Mutations in a nanobody against a flavodoxin-like domain-containing protein

The target is a flavodoxin-like domain-containing protein from Actinomycetes.

Target sequence: MSGNVSAEKELQALVVYESMFGCTEQVARAVAEGLRIEGVAVTLTDVRDAAPADESEFDLLVVGAPTHAFSLSRPSTRADAVRQGAEPEVATTGVREWLAAMGAASGAPDRLAAVFDTRVTKVRRLPKAAGTRAAHVLTRHGYDLVSRPTPFLVEDLKGPLVTGELHHAVTWGRVVALAARQRLHPTPAPVR

Starting nanobody, numbered sequentially rather than by an antibody scheme: QVQLQESGGGLVQPGGSLRLSCAASGDIFNIGTMGWYRQAPGHQRELVAVKARGRYKEYTESVKGRFTISRDNARKMVYLQMNSLKPEDTAVYYCNAQSVLLSGLKLETYDYWGQGTQVTVSS

Co-folded model of the target and the binder:
């Protein structure tokens, strides 16, 4: 009897983002739209307002952050962003701190993840970035990454996004949803 | 491309134990699940156990409580600890890895198989 209806059960995603000047937030909203197009229930939250991951219920965690000095932001790089016109509240916390808190309460649940970062076009080929750092932390906590860390390009520090990147982000959200479903409901390998 | 090599099969008495190992090489990032299937003469290949990168795992009913699947992502290994073996467990055991490739909006899955390792349970 095929009584397993997990494919009909609404997949739940938590999208947590950090944004200094709005570009990463725009990408996160586009990713959420892509997930919703594929029928995923999405909670989208700024990292400043996010409950700890250990206290949240989701099947899929999507984390997005701007790349600062080859990595996730630090207090000093967030302070620099405020000096350049970002809202003072962005300096209070970031994805780095949010991810670090995952080990304090309990081990991360056996859950799926995807990560993205934003970066300026002149450093598009950066081998280490916020996304690669976030992916590393999530993997250490037992998350199953459903895709490689994915960059989205901005023209300059304060934006705008490179033309076409919002469409790319919507498409990426759809792909992540499909990959997540396959991971949750693996199709048995065909018999000969 | 992903290549899989099994080891650890052999002849064992009923009630005995064996540990199967499978080493994966190649581009393993896209590998979501790894697992073990078995095929006895005259039967179709059947799932034994499957393990995701995280905690998710599943067993066929007939092996629950006797077999344990585990996965070492750093060493690119999957294992099957088989305890309390029965004659009905006699089969060729195959390692499987399922890759999920993302190409735009198209999601394609591919199954990779090892060559198999014989497990024989008899007195």
């Amino acid at each position: 009897m095929s009584g397993n209806v997990s494919a009909e059960k609404e997949l739940q995603a938590l999208v947590v983002y950090e944004s200094m000047f709005g570009c990463t937030e725009q990408v996160a909203r586009a990713v959420a739209e892509g997930l919703r197009i594929e029928g995923v229930a999405v909670t989208l939250t700024d990292v400043r307002d996010a409950a700890p991951a250990d206290e949240s219920e989701f099947d899929l965690l999507v984390v997005g952050a701007p790349t600062h000095a080859f990595s996730l932001s630090r207090p000093s790089t967030r302070a620099d962003a405020v000096r350049q016109g970002a809202e003072p509240e962005v300096a209070t916390t970031g994805v780095r701190e949010w991810l670090a808190a995952m080990g304090a309460a309990s081990g991360a649940p056996d859950r799926l993840a995807a990560v993205f970062d934003t970066r300026v076009t002149k450093v598009r080929r950066l081998p280490k970035a916020a996304g690669t750092r976030a992916a590393h932390v999530l993997t250490r906590h037992g998350y199953d990454l459903v895709s490689r860390p994915t960059p989205f390009l901005v023209e300059d520090l304060k934006g705008p996004l490179v033309t076409g990147e919002l469409h790319h982000a919507v498409t990426w959200g759809r792909v992540v949803a499909l990959a997540a479903r396959q991971r949750l409901h693996p199709t048995p390998a065909p018999v000969r | 491309q992903v290549q899989l090599q099994e080891s650890g099969g052999g002849l064992v008495q009923p009630g005995g134990s064996l540990r199967l190992s499978c080493a994966a090489s190649g581009d393993i990032f896209n590998i979501g699940t790894m697992g073990w299937y078995r095929q006895a003469p005259g039967h179709q290949r059947e799932l034994v156990a499957v393990k995701a990168r995280g905690r998710y795992k599943e067993y066929t009913e007939s092996v629950k409580g006797r077999f344990t699947i585990s996965r070492d992502n750093a060493r690119k290994m999957v294992y099957l600890q088989m305890n309390s073996l029965k004659p009905e467990d006699t089969a060729v055991y195959y390692c499987n890895a399922q890759s999920v490739l993302l190409s735009g909006l198209k999601l394609e899955t591919y199954d990779y198989w090892g060559q198999g390792t014989q497990v024989t349970v008899s007195s």

The structures and the binding effects described here all come from computer models, and none of them should be taken as a laboratory result.

1. The first mutant changed two CDR1 residues of the starting nanobody, the first reference: Phe29 to Leu and Thr33 to Ile. The pair was predicted to be neutral, so the reference stayed. Phe29 had rested against the target's Ser147 and Arg148, and Leu29 made no steady contact. Ile33 still touched the target's Pro186, as Thr33 had. The lost Phe29 contact may have been worth little, though the second mutation could have masked a cost.

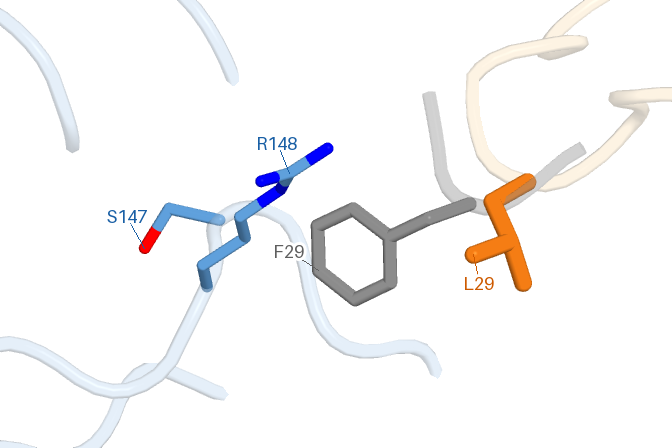
Phe29 to Leu, with the old side chain in gray, the new one in orange and the target's Ser147 and Arg148 in blue. Here and below, any dashes link polar atoms that lie close in one sampled model; only those that persist from model to model count as bonds in the text.

2. Two CDR3 positions changed next, Leu105 to Pro and Asp111 to Ile. This mutant was predicted to bind more weakly and was dropped. In the reference, Leu105 lay against the target's Thr171 and Asp111 against its Ala189. The mutant's binding pose was too uncertain to read new contacts from. Proline restricts the backbone, which may have disturbed the loop, but the two mutations cannot be separated.

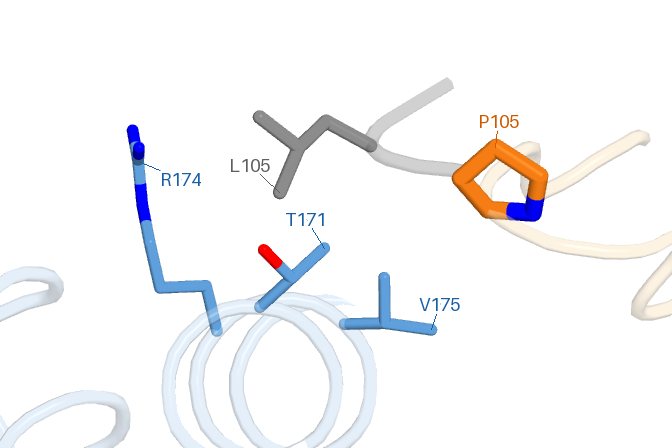
Leu105 to Pro, with the mutant laid onto the earlier design's pose, near the target's Thr171, Arg174 and Val175.

3. Also in CDR3, Gln98 became Glu and Leu105 became Ile. The combination was expected to hurt binding, and the reference was kept. The Gln98 side chain had hydrogen-bonded to the target's Gln182 and to the backbone of its Thr187, while Leu105 touched Thr171. Again the model gave no dependable pose for the mutant. Glu98 brings a negative charge to a spot held by a neutral side chain, a possible but unproven cause.

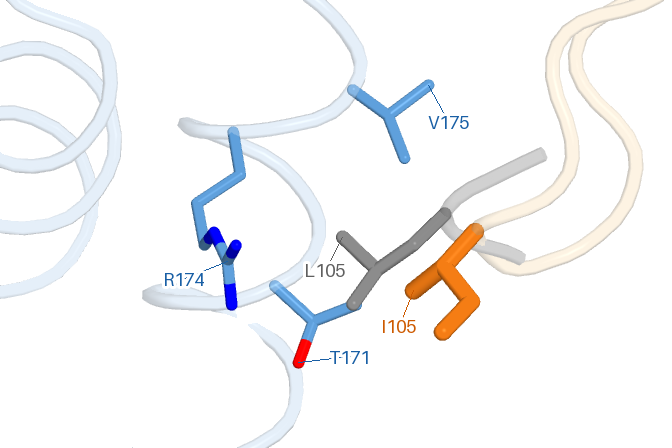
Leu105 to Ile, with the mutant laid onto the earlier design's pose, near the target's Thr171, Arg174 and Val175.

4. A single mutation followed near the end of CDR3, Asp111 to Gly. It was predicted to be beneficial, and the mutant became the reference. Asp111 had sat against the target's Ala189, and Gly111 made no steady contact. Elsewhere, Arg45 now touched the target's Val191 and Leu105 its Trp172, while Gln98 exchanged its hydrogen bonds for packing against Ala189. Removing a charged side chain from beside apolar Ala189 probably helped.

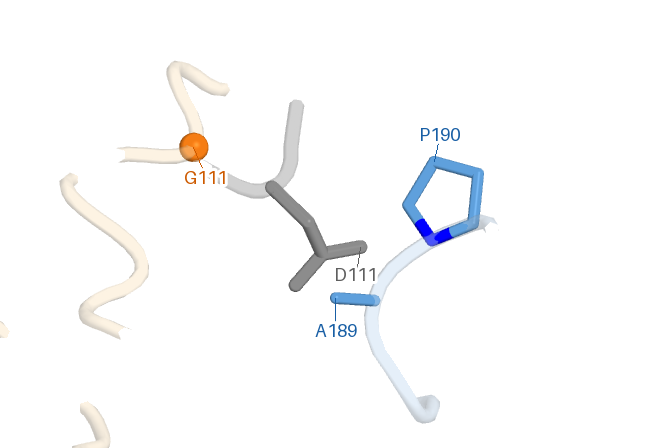
Asp111 to Gly beside the target's Ala189 and Pro190.

5. Asn30 in CDR1 was changed to Tyr together with Leu102 in CDR3 to Val. The mutant was predicted to bind more tightly than the reference and replaced it. Asn30 had made only marginal contact, whereas Tyr30 lay against the target's Leu145 and Arg148. Val102 kept the apolar contact with Val175 and Val176 and the backbone pairing with Arg148, and added backbone pairing with Val146. Phe29 lost its contacts with Ser147 and Arg148. The larger aromatic surface at position 30 may account for part of the gain, but the mutations were not tested apart.

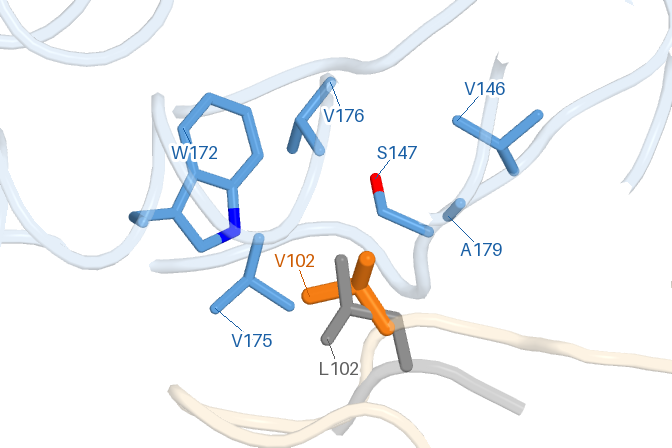
Leu102 to Val near the target's Val146, Ser147, Trp172, Val175, Val176 and Ala179.

6. Leu101, in the middle of CDR3, was mutated to Phe. The change was predicted to be beneficial, and the mutant became the new reference. Leu101 had touched the target's Val146, Ser147 and Arg148, while Phe101 concentrated on Arg148. The Tyr30 side chain also gained a hydrogen bond to the backbone of Ser147, and Phe29 reached Leu145. An aromatic ring can interact favorably with arginine's positive charge, which may outweigh the narrower contact.

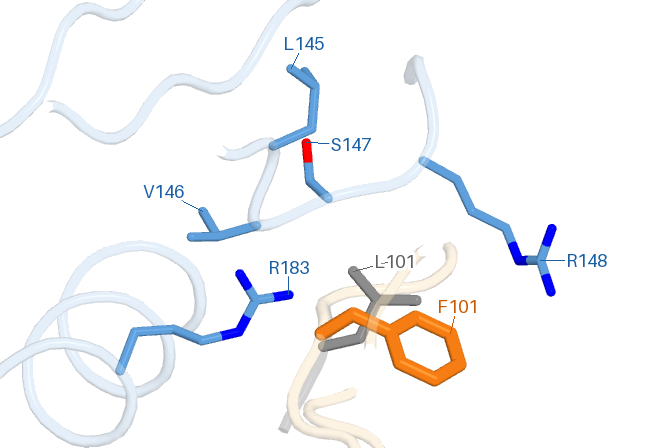
Leu101 to Phe near the target's Leu145, Val146, Ser147, Arg148 and Arg183.

7. In CDR2, Gly54 was replaced by Val. Binding was predicted to be weaker, and the reference did not change. Both residues made only marginal contact with the target's Pro109 and Asp110. The one other difference was that the binder's Arg53 no longer sat close to the like-charged Arg183 of the target, which should not hurt. The contacts therefore do not explain the result; Val may limit a flexibility that glycine gives the loop.

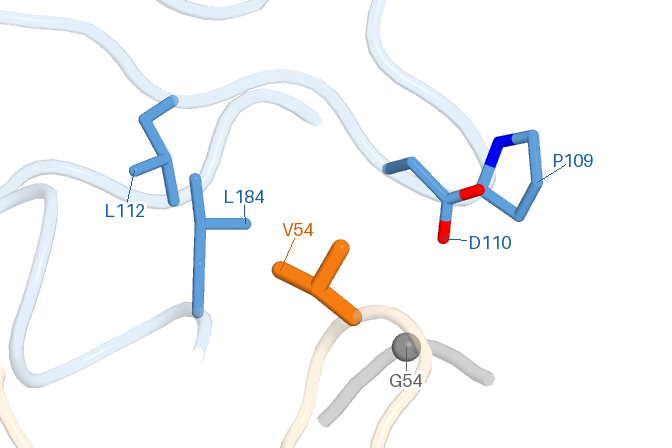
Gly54 to Val near the target's Pro109, Asp110, Leu112 and Leu184.

8. Val102 in CDR3 was enlarged to Phe. This mutation was predicted to be deleterious and was not kept. Phe102 lay against the target's Val175, Leu178 and Ala179, but the pose shifted and the backbone pairing with Val146 and Arg148 was lost. Tyr30 gave up its contacts with Leu145 and Ser147. Asp27 formed a salt bridge with Arg148, and Phe29 touched Ser147 and Arg148, evidently without making up the difference. The extra bulk probably did not fit the existing arrangement.

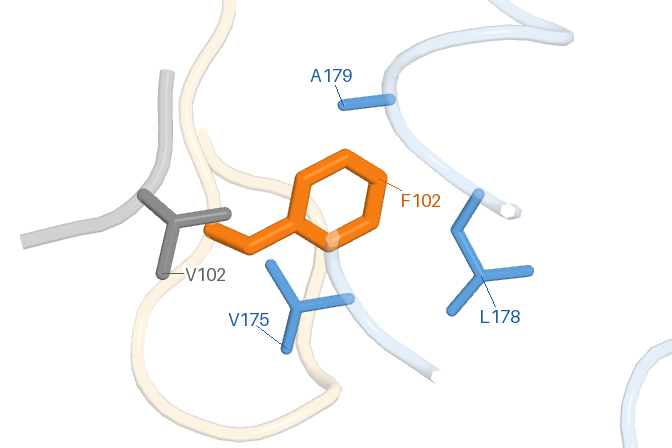
Val102 to Phe, with the old binder laid onto the new pose, near the target's Val175, Leu178 and Ala179.

9. This mutant combined Tyr30 to Arg in CDR1 with Leu107 to Ile in CDR3. It was predicted to bind more weakly than the reference, which remained in place. Tyr30 had touched Leu145, Ser147 and Arg148 of the target; Arg30 lost that packing and kept only the backbone hydrogen bond to Arg183. Ile107 actually touched more, adding Val175 and Leu178 to Ala179. Placing Arg30 close to the target's Arg148 sets two positive charges together, a likely though not isolated cause.

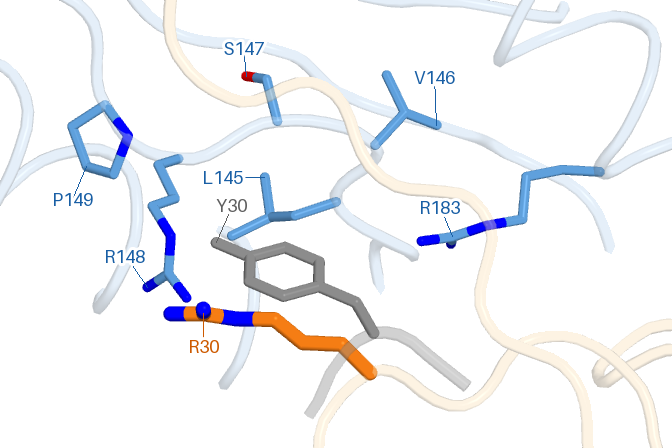
Tyr30 to Arg near the target's Leu145, Val146, Ser147, Arg148, Pro149 and Arg183.

10. Arg53 in CDR2 was changed to Tyr, with nothing else altered. The mutation was expected to hurt, and the reference stood. Arg53 had formed a salt bridge with the target's Asp144, while Tyr53 only rested against it. The change also removed a like-charge approach to Arg183, and Phe29 and Val100 lost contacts with Leu145 and Ala179. Loss of the opposite-charge pairing is the simplest explanation.

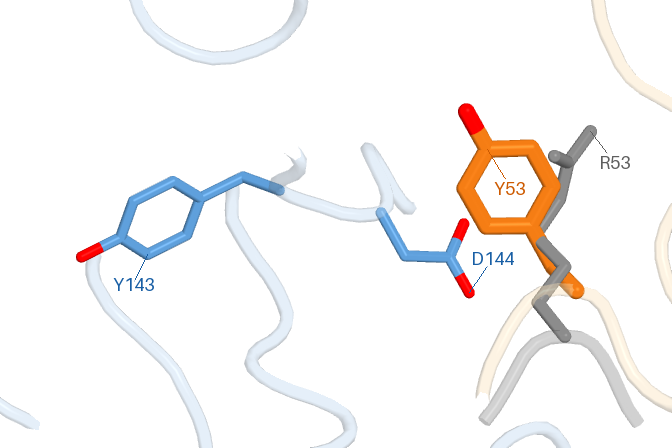
Arg53 to Tyr near the target's Tyr143 and Asp144.

11. Tyr56 in CDR2 became Val and Leu105 in CDR3 became Trp. Together they were predicted to be deleterious, so the reference was retained. Val56 still touched the target's Pro186. Trp105 reached Phe152 and Thr171 as well as the His168 and Trp172 that Leu105 had contacted. Trp113 lost its contact with Val191, while Leu47 gained one with Pro188. The contacts do not settle why this was worse, though the bulk of Trp105 may have been costly.

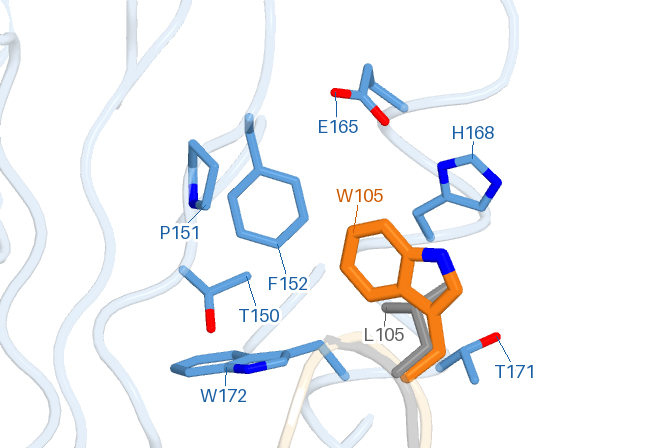
Leu105 to Trp near the target's Thr150, Pro151, Phe152, Glu165, His168, Thr171 and Trp172.

12. Thr33 in CDR1 was cut back to Ala while Ser103 in CDR3 became Asp. The mutant was predicted to bind more tightly and took over as the reference. Ala33 kept the contact with the target's Pro186, which Val50 and Ala52 now also touched, and Leu47 reached Pro188. Ser103 had hydrogen-bonded to Arg148; Asp103 formed a salt bridge with it. That opposite-charge pairing plausibly contributed, but the share of each mutation is unknown.

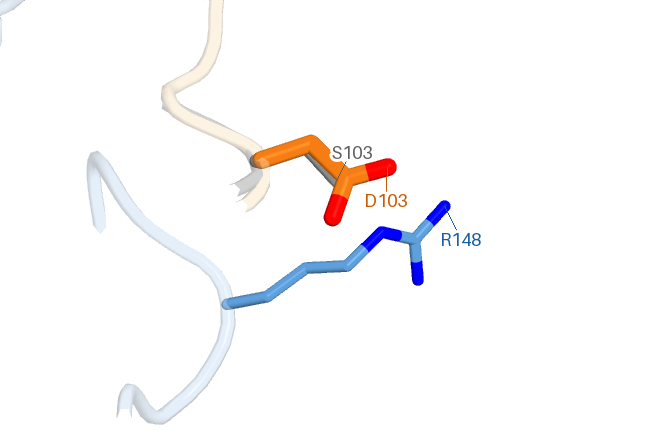
Ser103 to Asp beside the target's Arg148.

13. In CDR3, Asn96 was mutated to Arg and Phe101 to Thr. The pair was predicted to weaken binding and was discarded. Arg96 settled against the target's Ala189, which Asn96 had only grazed. Thr101 lost the packing against Arg148 that Phe101 had made, and its side chain hydrogen-bonded to the backbone of Val146 instead. Trp113 also lost Val191. Losing the aromatic ring beside Arg148 may have mattered most, but Arg96 could share the blame.

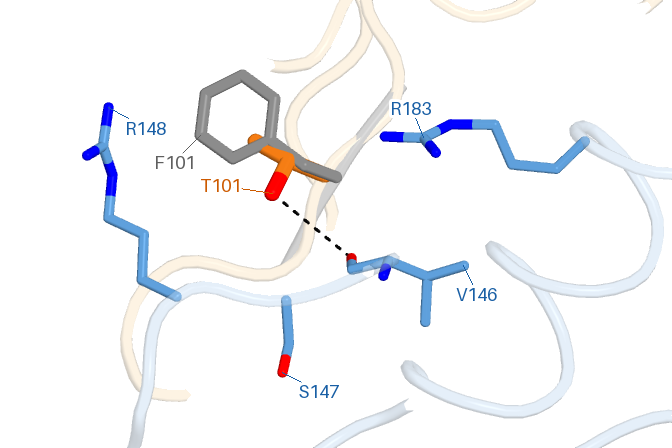
Phe101 to Thr near the target's Val146, Ser147, Arg148 and Arg183.

14. Gly54 in CDR2 was changed to Phe and Asn96 in CDR3 to Leu. This mutant was predicted to bind far more weakly, and the reference was kept. The pose shifted: Phe54 lay against the target's Arg48 and Glu89, and its backbone hydrogen-bonded to Asp49. Leu96 had no steady contact. Tyr37 and Arg45 lost Val191, and Arg55 lost its packing on Asp110. A large ring in place of glycine probably forced the move, though Leu96 was not tested alone.

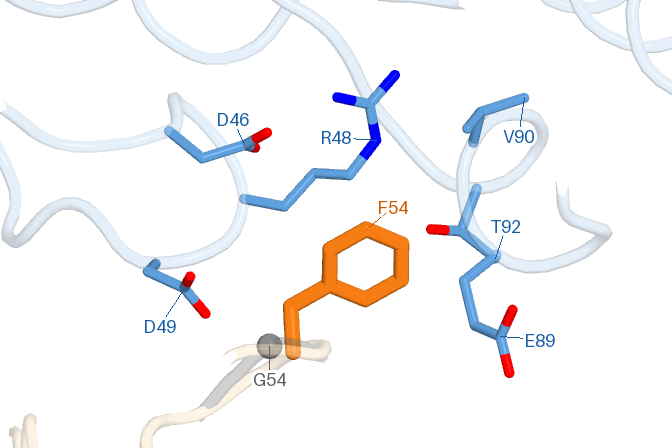
Gly54 to Phe, with the old binder laid onto the new pose, near the target's Asp46, Arg48, Asp49, Glu89, Val90 and Thr92.

15. Phe29 to Leu, in CDR1, was tried by itself on the current reference. It was predicted to be neutral, and the reference was unchanged. Phe29 had touched the target's Thr139 and Leu145, and Leu29 held neither steadily. Val50 also lost Pro186. The Phe29 contact apparently adds little.

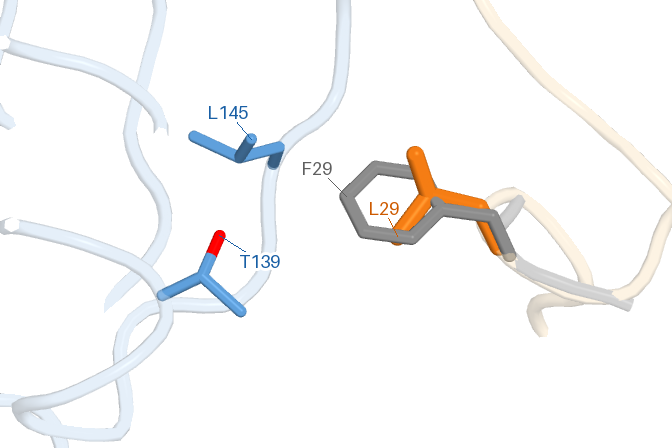
Phe29 to Leu near the target's Thr139 and Leu145.

16. Two CDR2 arginines were replaced, Arg53 by Trp and Arg55 by Asn. The double mutant was predicted to bind more weakly and went no further. Trp53 still lay against the target's Asp144 but had no salt bridge. Asn55 kept its backbone hydrogen bond to Asp110 and added one from its side chain, in place of Arg55's salt bridge; contact with Pro109 was lost. Both mutations removed a positive charge facing an aspartate, a reasonable joint explanation.

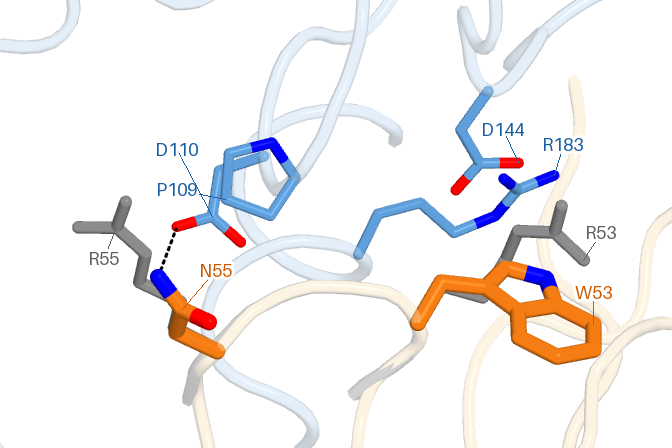
Arg53 to Trp and Arg55 to Asn near the target's Pro109, Asp110, Asp144 and Arg183.

17. Gly32 in CDR1 was mutated to Tyr. The mutation was predicted to be deleterious, leaving the reference as it was, even though Tyr32 hydrogen-bonded to the target's Gln182 and touched Arg183 and Pro186, where Gly32 had made only marginal contact. Meanwhile Tyr30 lost Leu145 and its backbone hydrogen bond to Arg183, and Val50 lost Pro186. The added bulk may have displaced better contacts nearby.

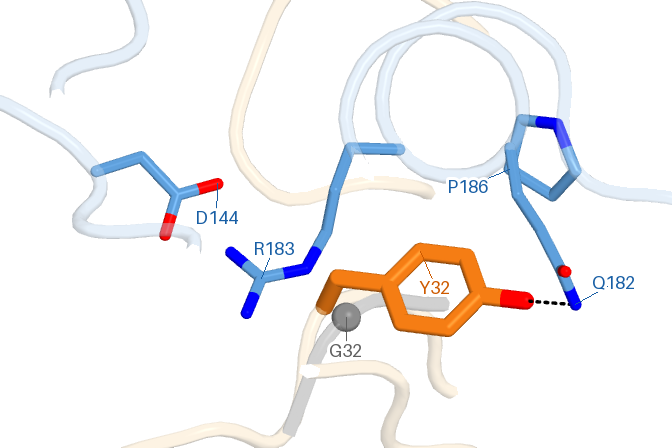
Gly32 to Tyr near the target's Asp144, Gln182, Arg183 and Pro186.

18. Tyr30 in CDR1 was changed to Phe, which removes only the hydroxyl. The effect was predicted to be neutral, and the reference held. Phe30 kept the packing against the target's Leu145, Ser147 and Arg148 and the backbone hydrogen bond to Arg183. The side-chain hydrogen bonds to the backbones of Ser147 and Arg148 disappeared. The ring appears to matter more here than the hydroxyl.

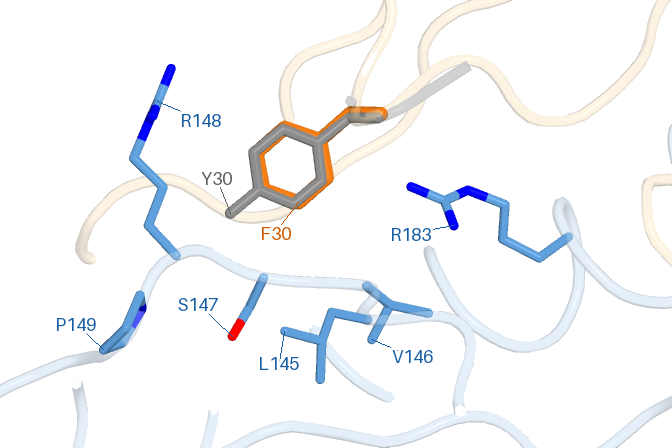
Tyr30 to Phe near the target's Leu145, Val146, Ser147, Arg148, Pro149 and Arg183.

The best design was the mutant from paragraph 12, carrying Asn30 to Tyr, Thr33 to Ala, Leu101 to Phe, Leu102 to Val, Ser103 to Asp and Asp111 to Gly. It was predicted to bind far more tightly than the starting nanobody.

Final nanobody: QVQLQESGGGLVQPGGSLRLSCAASGDIFYIGAMGWYRQAPGHQRELVAVKARGRYKEYTESVKGRFTISRDNARKMVYLQMNSLKPEDTAVYYCNAQSVFVDGLKLETYGYWGQGTQVTVSS

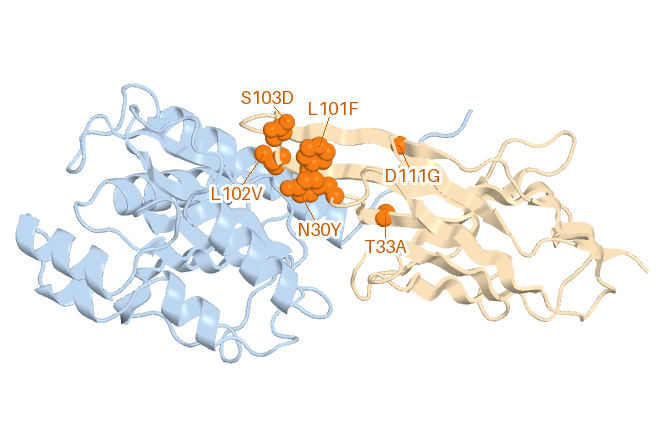
The whole final complex, with the target in pale blue, the nanobody in pale orange and the side chains that differ from the start as orange spheres.

What this target wants from a binder

The predictions favor a binder that matches charge around a compact apolar core. Arg53 and Arg55 face the target's Asp144 and Asp110. Replacing Arg53 alone was unfavorable, while Arg55 was tested only alongside it. Asp103 suits the target's Arg148, although it arrived with Ala33. Phe101 also suits Arg148, and position 30 favors an aromatic ring, either Tyr or Phe; a positive charge there looks unwise.

In the core, position 102 favors Val over Phe. Leu105 outlasted Pro, Ile and Trp, but each was tested in a pair. Position 33 needs only a small or medium side chain against Pro186, and Phe29 seems replaceable by Leu. Gly111 is favored over Asp beside Ala189.

Bulk is best avoided at Gly32 and Gly54, where larger side chains were predicted to hurt, even when they made new contacts. The evidence on Gln98, Tyr56, Asn96 and Leu107 comes only from paired mutations, so keeping them is the cautious choice.